# Mutational analysis of a minibinder against a DUF2493 protein

The target is a DUF2493 domain-containing protein from Hyphomicrobiales.

Target sequence: MRVIVCGSGHADYSHLVAFELTQLHKRQPIRVLAHGGGQGVCAAAEEWARLNAVSVVRYPPNWVRLGKKAEAMRNEFMLEDSRPDMVIAFPGGDCTADLVRRALGHRLAVYSVPARDVPQQSRVVQIRKASARQAA

Starting binder sequence: MSEHEKLIDELEELAKTHEYSVTLFNQVRRSRKLIGDPEKEEIAKARLRKTISAIKNGEPLDIYVPSFHDN

Modelled complex:
């Protein structure tokens, strides 16, 4: 399966990204992961891909030539060039919304991940238990 | 035949039997569009060598795609 990942370049959703990509990968192995580059969700997805030996294709915006149009033009090109089976969209801003809108216009499957902690069994409590096990 | 053209042909042959053939044929196509542009050919050659090496070593692909307007 070929998947585009998008989401916030600033918020730390790394645990959510790793969880959702792992669940998707178990059900339908991800062969190629495409993203627009940058920090945040895309960086977390790339790290996940590296840890899982999944191929990565990056579509950086051309800020120098395109300025404020760079992300929108990259989003359209990425959808056409990568030929994705689906888009997985983590919480994000205008660039993420633009990609989702274009993907839906291309009649692609889009999974919009809600902004929630996973696993929420009081994430703070569960993280502390895991850390105590690691430290032990 | 130039080194750029030789690398394109090598990747195209490898792509025929690779499980990610769509991704690899796209890189072949993009690299062919750069023939005749020496500056972009040098960048493309480095990317082609990286992709060919990954395939030969059984490693995951790591591909950068130029923007729609070729930067």
């Amino acid at each position: 399966m070929r998947v585009i990942v998008c989401g916030s370049g600033h918020a730390d959703y790394s645990h959510l990204v790793a969880f959702e990509l792992t669940q998707l990968h178990k059900r339908q192995p991800i062969r190629v992961l495409a993203h627009g580059g940058g920090q945040g969700v895309c960086a977390a997805a790339e790290e996940w891909a590296r840890l899982n030996a999944v191929s990565v294709v990056r579509y950086p915006p051309n800020w120098v030539r395109l300025g404020k149009k760079a992300e929108a033009m990259r989003n359209e090109f990425m959808l056409e060039d990568s030929r994705p089976d689906m888009v997985i969209a983590f919480p994000g801003g205008d660039c993420t919304a633009d990609l989702v809108r274009r993907a839906l216009g291309h009649r692609l499957a889009v999974y919009s991940v809600p902004a929630r902690d996973v696993p929420q069994q009081s994430r703070v409590v569960q993280i502390r238990k895991a850390s105590a096990r690691q430290a032990a | 035949m130039s080194e750029h053209e030789k690398l394109i042909d090598e990747l195209e042959e490898l792509a025929k039997t690779h499980e990610y053939s769509v991704t690899l044929f796209n890189q072949v196509r993009r690299s062919r569009k750069l023939i005749g542009d020496p500056e972009k050919e040098e960048i493309a050659k480095a990317r082609l060598r990286k992709t060919i090496s990954a395939i030969k070593n059984g490693e995951p692909l790591d591909i950068y795609v130029p923007s729609f307007h070729d930067n």

All structures and outcomes here are computed predictions, untested by experiment.

## The second helix and the C-terminal segment

In step 1, V22S+F68V is expected to leave binding about unchanged. Binder Val22, in the second helix, rests against target Arg83, which serine only grazes. In the binder's tail loop, Val68 keeps phenylalanine's contact with target Phe77 but loses Met73. Both bulkier side chains seem dispensable, and the starting design remains the current lead.

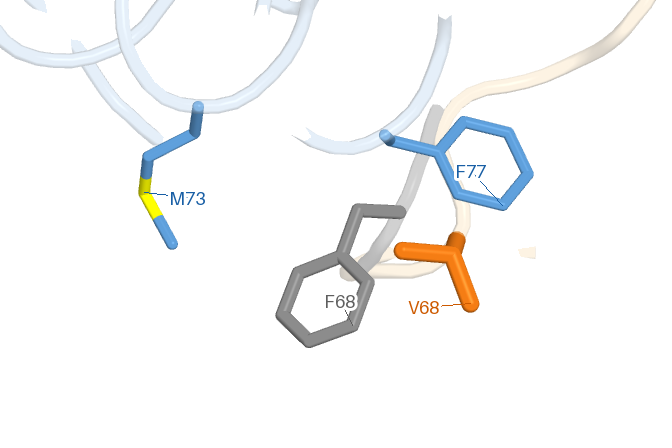
F68V near target Met73 and Phe77, with the old side chain gray, the new one orange and target residues blue. Throughout, dashed lines are the polar contacts of just the one model drawn; the discussion ignores those that don't recur across predictions.

Step 2 swaps in P60H+F68L, and the binder ends up far weaker in prediction. Binder loop residue Pro60 had touched target Ala53, but the variant cannot be placed reliably. Since position 68 tolerated valine, losing proline's rigidity is the likelier cause, though unproven. Neither mutation is kept.

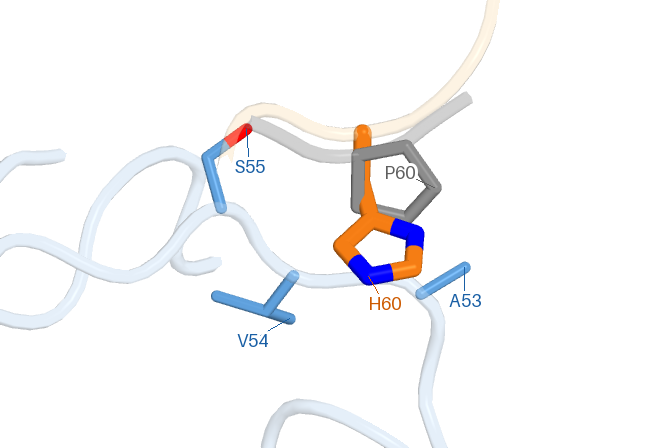
P60H with target Ala53, Val54 and Ser55.

Following N71S in step 3, predicted affinity is maintained. Neither asparagine nor serine holds a lasting target contact from the binder's last position, and the current lead stands.

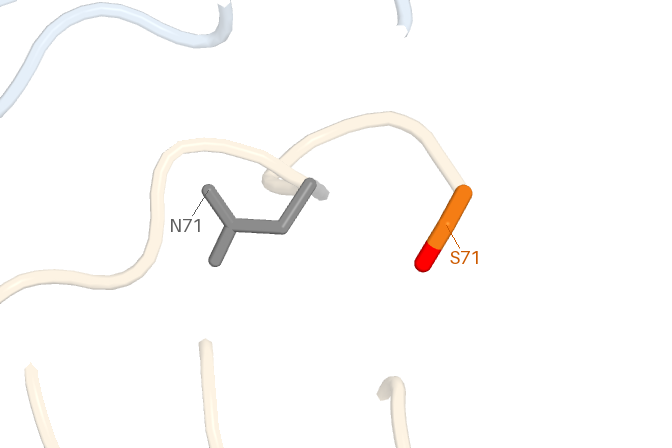
N71S, with the old binder overlaid on the new pose and no target residue close enough to draw.

Step 4 sets N26S+Y64Q against the current lead: the variant is predicted to bind tighter. Binder Ser26 hydrogen-bonds to target Asp81, whose backbone the asparagine had bonded. On the binder's strand, Tyr64 lay against target Arg58 and Pro60; glutamine keeps the proline contact and hydrogen-bonds to the arginine. A polar partner may suit that charged residue, but the mutations' effects cannot be separated. Both are carried forward.

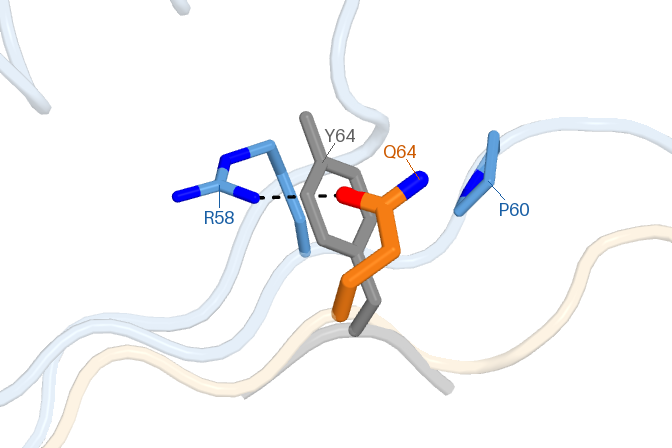
Y64Q with target Arg58 and Pro60.

## The strand pairing and its flanks

With L61P in place at step 5, the target is predicted to be engaged far worse. Binder Leu61, just before the strand, leans on target Ser55 and hydrogen-bonds through its backbone to Ser55 and Val56. The variant has no dependable binding mode and is dropped. Proline lacks an amide hydrogen and restricts the backbone, so it probably disrupts this pairing.

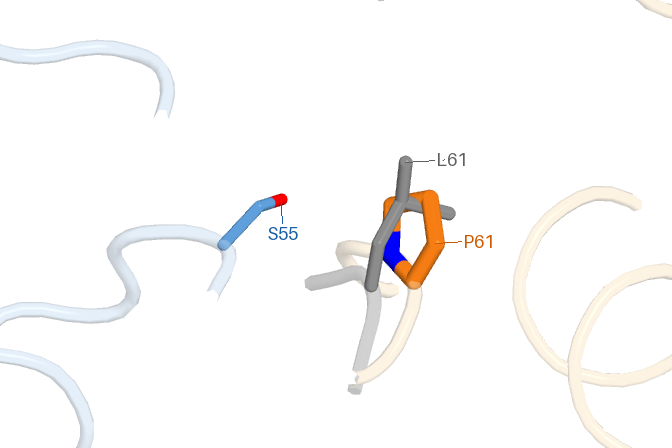
L61P beside target Ser55, with the variant overlaid on the earlier design's pose.

In step 6, T23I+D70Y is expected to strengthen binding greatly. In the binder's second helix, Thr23 hardly reached the target, whereas isoleucine nestles against target Val32, Val57 and Ser82. In the tail, Asp70 had no stable contact in the current lead; tyrosine meets target Tyr59, Pro60, Arg74 and Phe77 and hydrogen-bonds to the Pro60 backbone. Both plausibly bury nonpolar surface, and the pair joins the current lead.

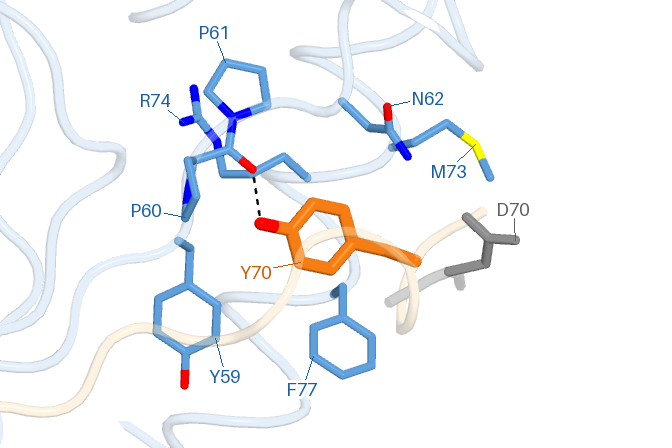
D70Y among target Tyr59, Pro60, Arg74, Phe77 and their neighbours.

Step 7 swaps in S26N+L61D, giving a far weaker predicted binder, which is discarded. Binder Asn26 keeps the bond to the target Asp81 backbone. Asp61 keeps leucine's backbone bonds but loses its packing against target Ser55, and binder Ile23 slips off target Val57. Partly burying a charge at position 61 may be costly, although the reversion at 26 could contribute.

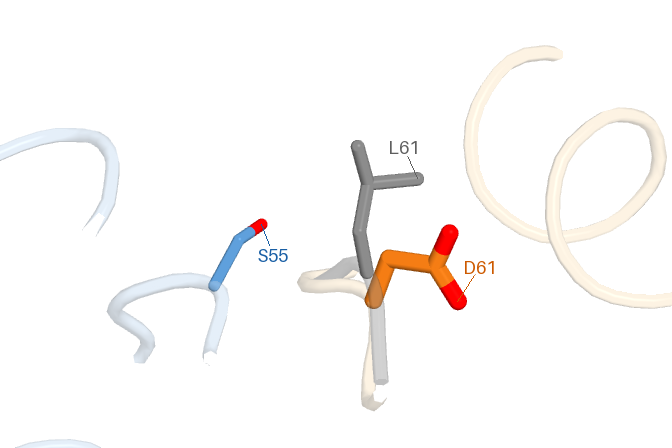
L61D beside target Ser55.

Following P60I+V65E in step 8, predicted affinity falls sharply. Binder Val65, just past the strand, had paired with the backbone of target Arg58 and touched Tyr59; glutamate merely brushes Asn62, Arg65 and Phe77. The binder shifts, and its position 60 trades target Ala53 for Glu46, Val56 and Arg58. Either mutation could have unsettled the strand pairing, and neither is retained.

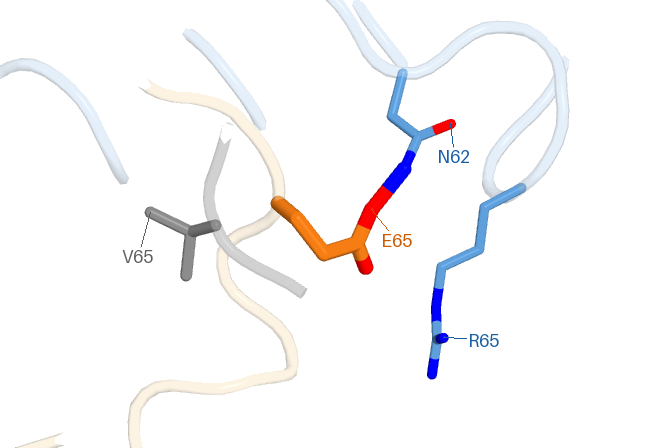
V65E near target Asn62 and Arg65, with the old binder overlaid on the new pose.

Step 9 compares L61H with the current lead: the variant binds more weakly in the model. Histidine preserves leucine's contacts with target Ser55 and Val56, although binder Tyr20 loses touch with Ser55. The contacts explain little, but the site may prefer an aliphatic side chain to a polar ring. Leucine stays.

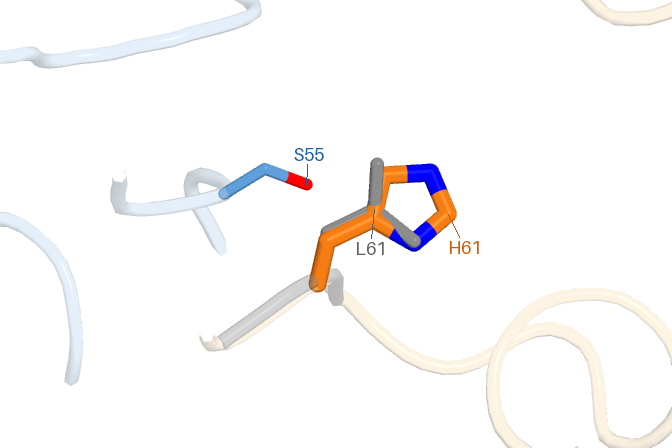
L61H beside target Ser55.

With V65H+Y70W in place at step 10, modelled engagement of the target is worse. Binder position 65 leaves target Arg58 and Tyr59 for Met73 and Phe77, while Trp70 holds none of tyrosine's contacts and the binder shifts. His65 may intrude on the patch that Tyr70 occupied, or tryptophan may be too large for it. The pair is set aside.

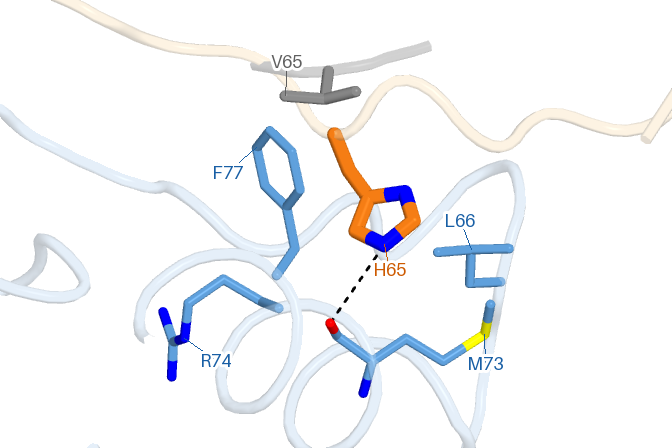
V65H near target Leu66, Met73, Arg74 and Phe77, with the old binder overlaid on the new pose.

## Charged contacts around the helix, and the tail

In step 11, R29E+F68S is expected to weaken binding greatly. Binder Arg29, in the helix, sat near the like-charged target Arg83, and glutamate finds no stable partner. Binder position 68 only skims target Asn62 before and after. These contacts do not explain the loss, though Glu29 might be repelled by target Asp81, which Arg29 paired with in the starting design. The current lead is unchanged.

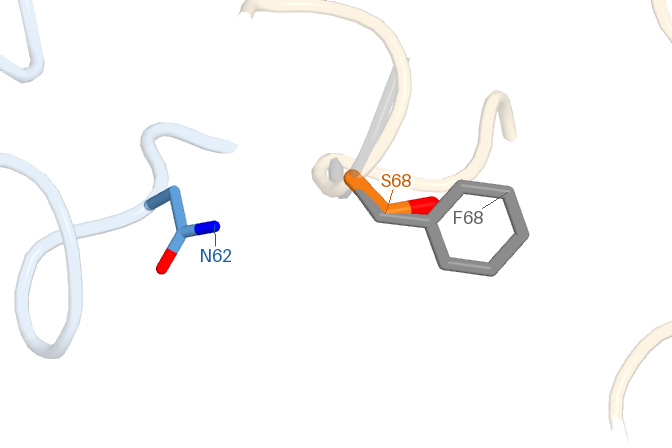
F68S near target Asn62.

Step 12 swaps in V22P+R29L, and the variant is predicted to bind much like the current lead, which stays. Binder Pro22 retains valine's contacts with target Arg2 and Arg83. Leu29 removes the like charge near Arg83 but makes no lasting contact, suggesting that position 29 need not be positive.

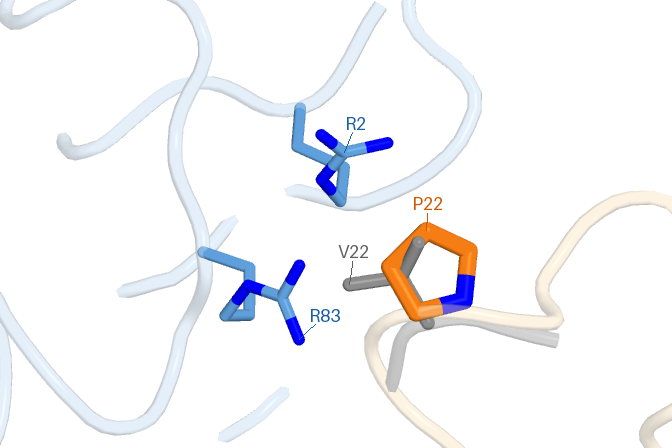
V22P with target Arg2 and Arg83.

Following Y20D in step 13, predicted affinity increases. In the loop before the binder's second helix, Tyr20 lay against target Arg31, Val32 and Ser55. Aspartate gives up Ser55 but adds a salt bridge to Arg31, and binder Glu19 now also packs against that arginine. Complementary charge probably accounts for the gain, and the mutation is carried forward.

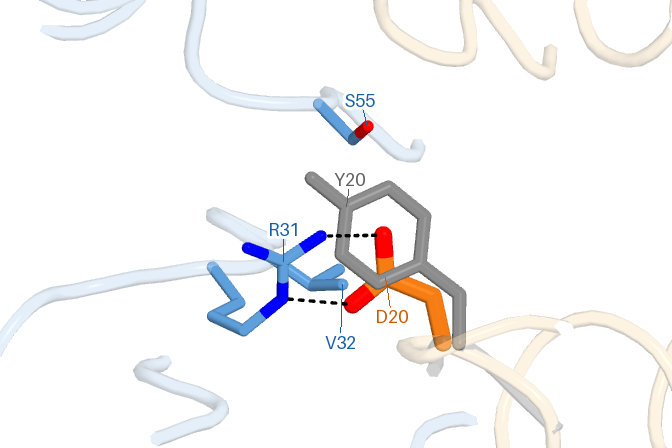
Y20D with target Arg31, Val32 and Ser55.

Step 14 sets R30Y against the current lead: the variant is computed to bind more weakly. Both side chains reach from the binder's helix to target Phe77 and Asp81, but tyrosine replaces the salt bridge to Asp81 with a hydrogen bond. The carboxylate appears to prefer a charged partner, and arginine is retained.

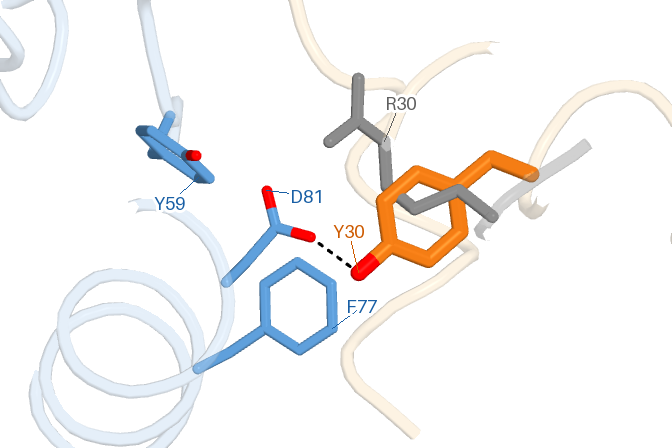
R30Y with target Tyr59, Phe77 and Asp81.

With Y70Q in place at step 15, the target is predicted to be engaged about equally well. Binder Gln70 loses the ring's packing against target Tyr59 and Pro60, yet still bonds to the Pro60 backbone and touches Arg74 and Phe77. Those shared contacts may matter more than aromaticity. The current lead keeps tyrosine.

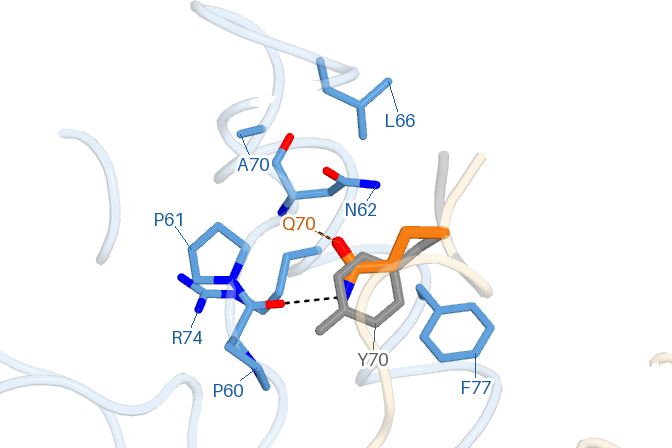
Y70Q among target Pro60, Arg74, Phe77 and their neighbours.

In step 16, S26K+Q64W is expected to leave binding about unchanged. Binder Lys26 trades serine's bond to target Asp81 for a salt bridge with Glu80, but brings positive charge near Arg83. Binder Trp64 lies against target Arg58 and Pro60 without glutamine's hydrogen bond. Gains and losses may cancel, and neither mutation is adopted.

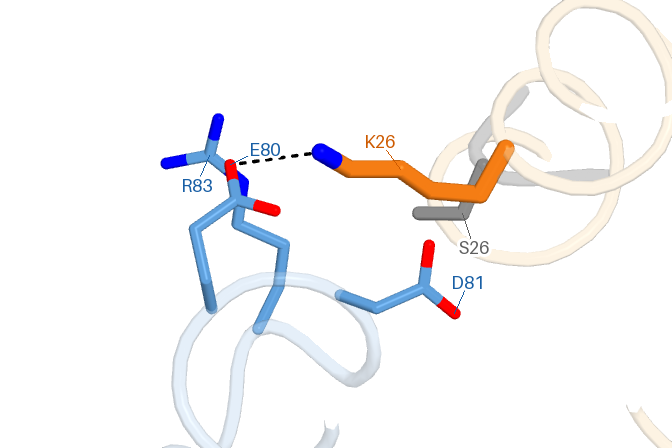
S26K with target Glu80, Asp81 and Arg83.

## The whole interface

The best design carries Y20D+T23I+N26S+Y64Q+D70Y and is predicted to bind far better than the start, through a confidently modelled interface.

Final binder sequence: MSEHEKLIDELEELAKTHEDSVILFSQVRRSRKLIGDPEKEEIAKARLRKTISAIKNGEPLDIQVPSFHYN

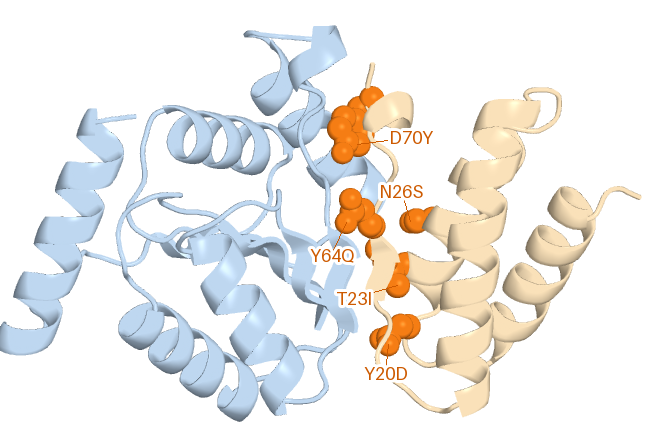
The final complex, with the target pale blue, the binder pale orange and side chains that differ from the start as orange spheres.

The predictions favor a binder whose residues 61, 63 and 65 pair through their backbones with target Val56 and Arg58, carrying aliphatic side chains as in Leu61, Ile63 and Val65. On one flank, they favor an acidic residue at binder position 20 facing target Arg31, and arginine at 30 facing target Asp81. On the other, binder position 70 is best served by tyrosine or glutamine, which bond to the target Pro60 backbone while touching Arg74 and Phe77. Hydrophobic Ile23, against target Val32 and Val57, and the hydrogen-bonding Ser26 and Gln64 are also favored, although their support comes from paired mutations.

In the binder, the predictions disfavor proline or histidine at 61 and tyrosine at 30. Paired mutations further caution against aspartate at 61, replacing Pro60 or Val65, tryptophan at 70, and combining Glu29 with Ser68. Positions 22 and 71 appear comparatively tolerant.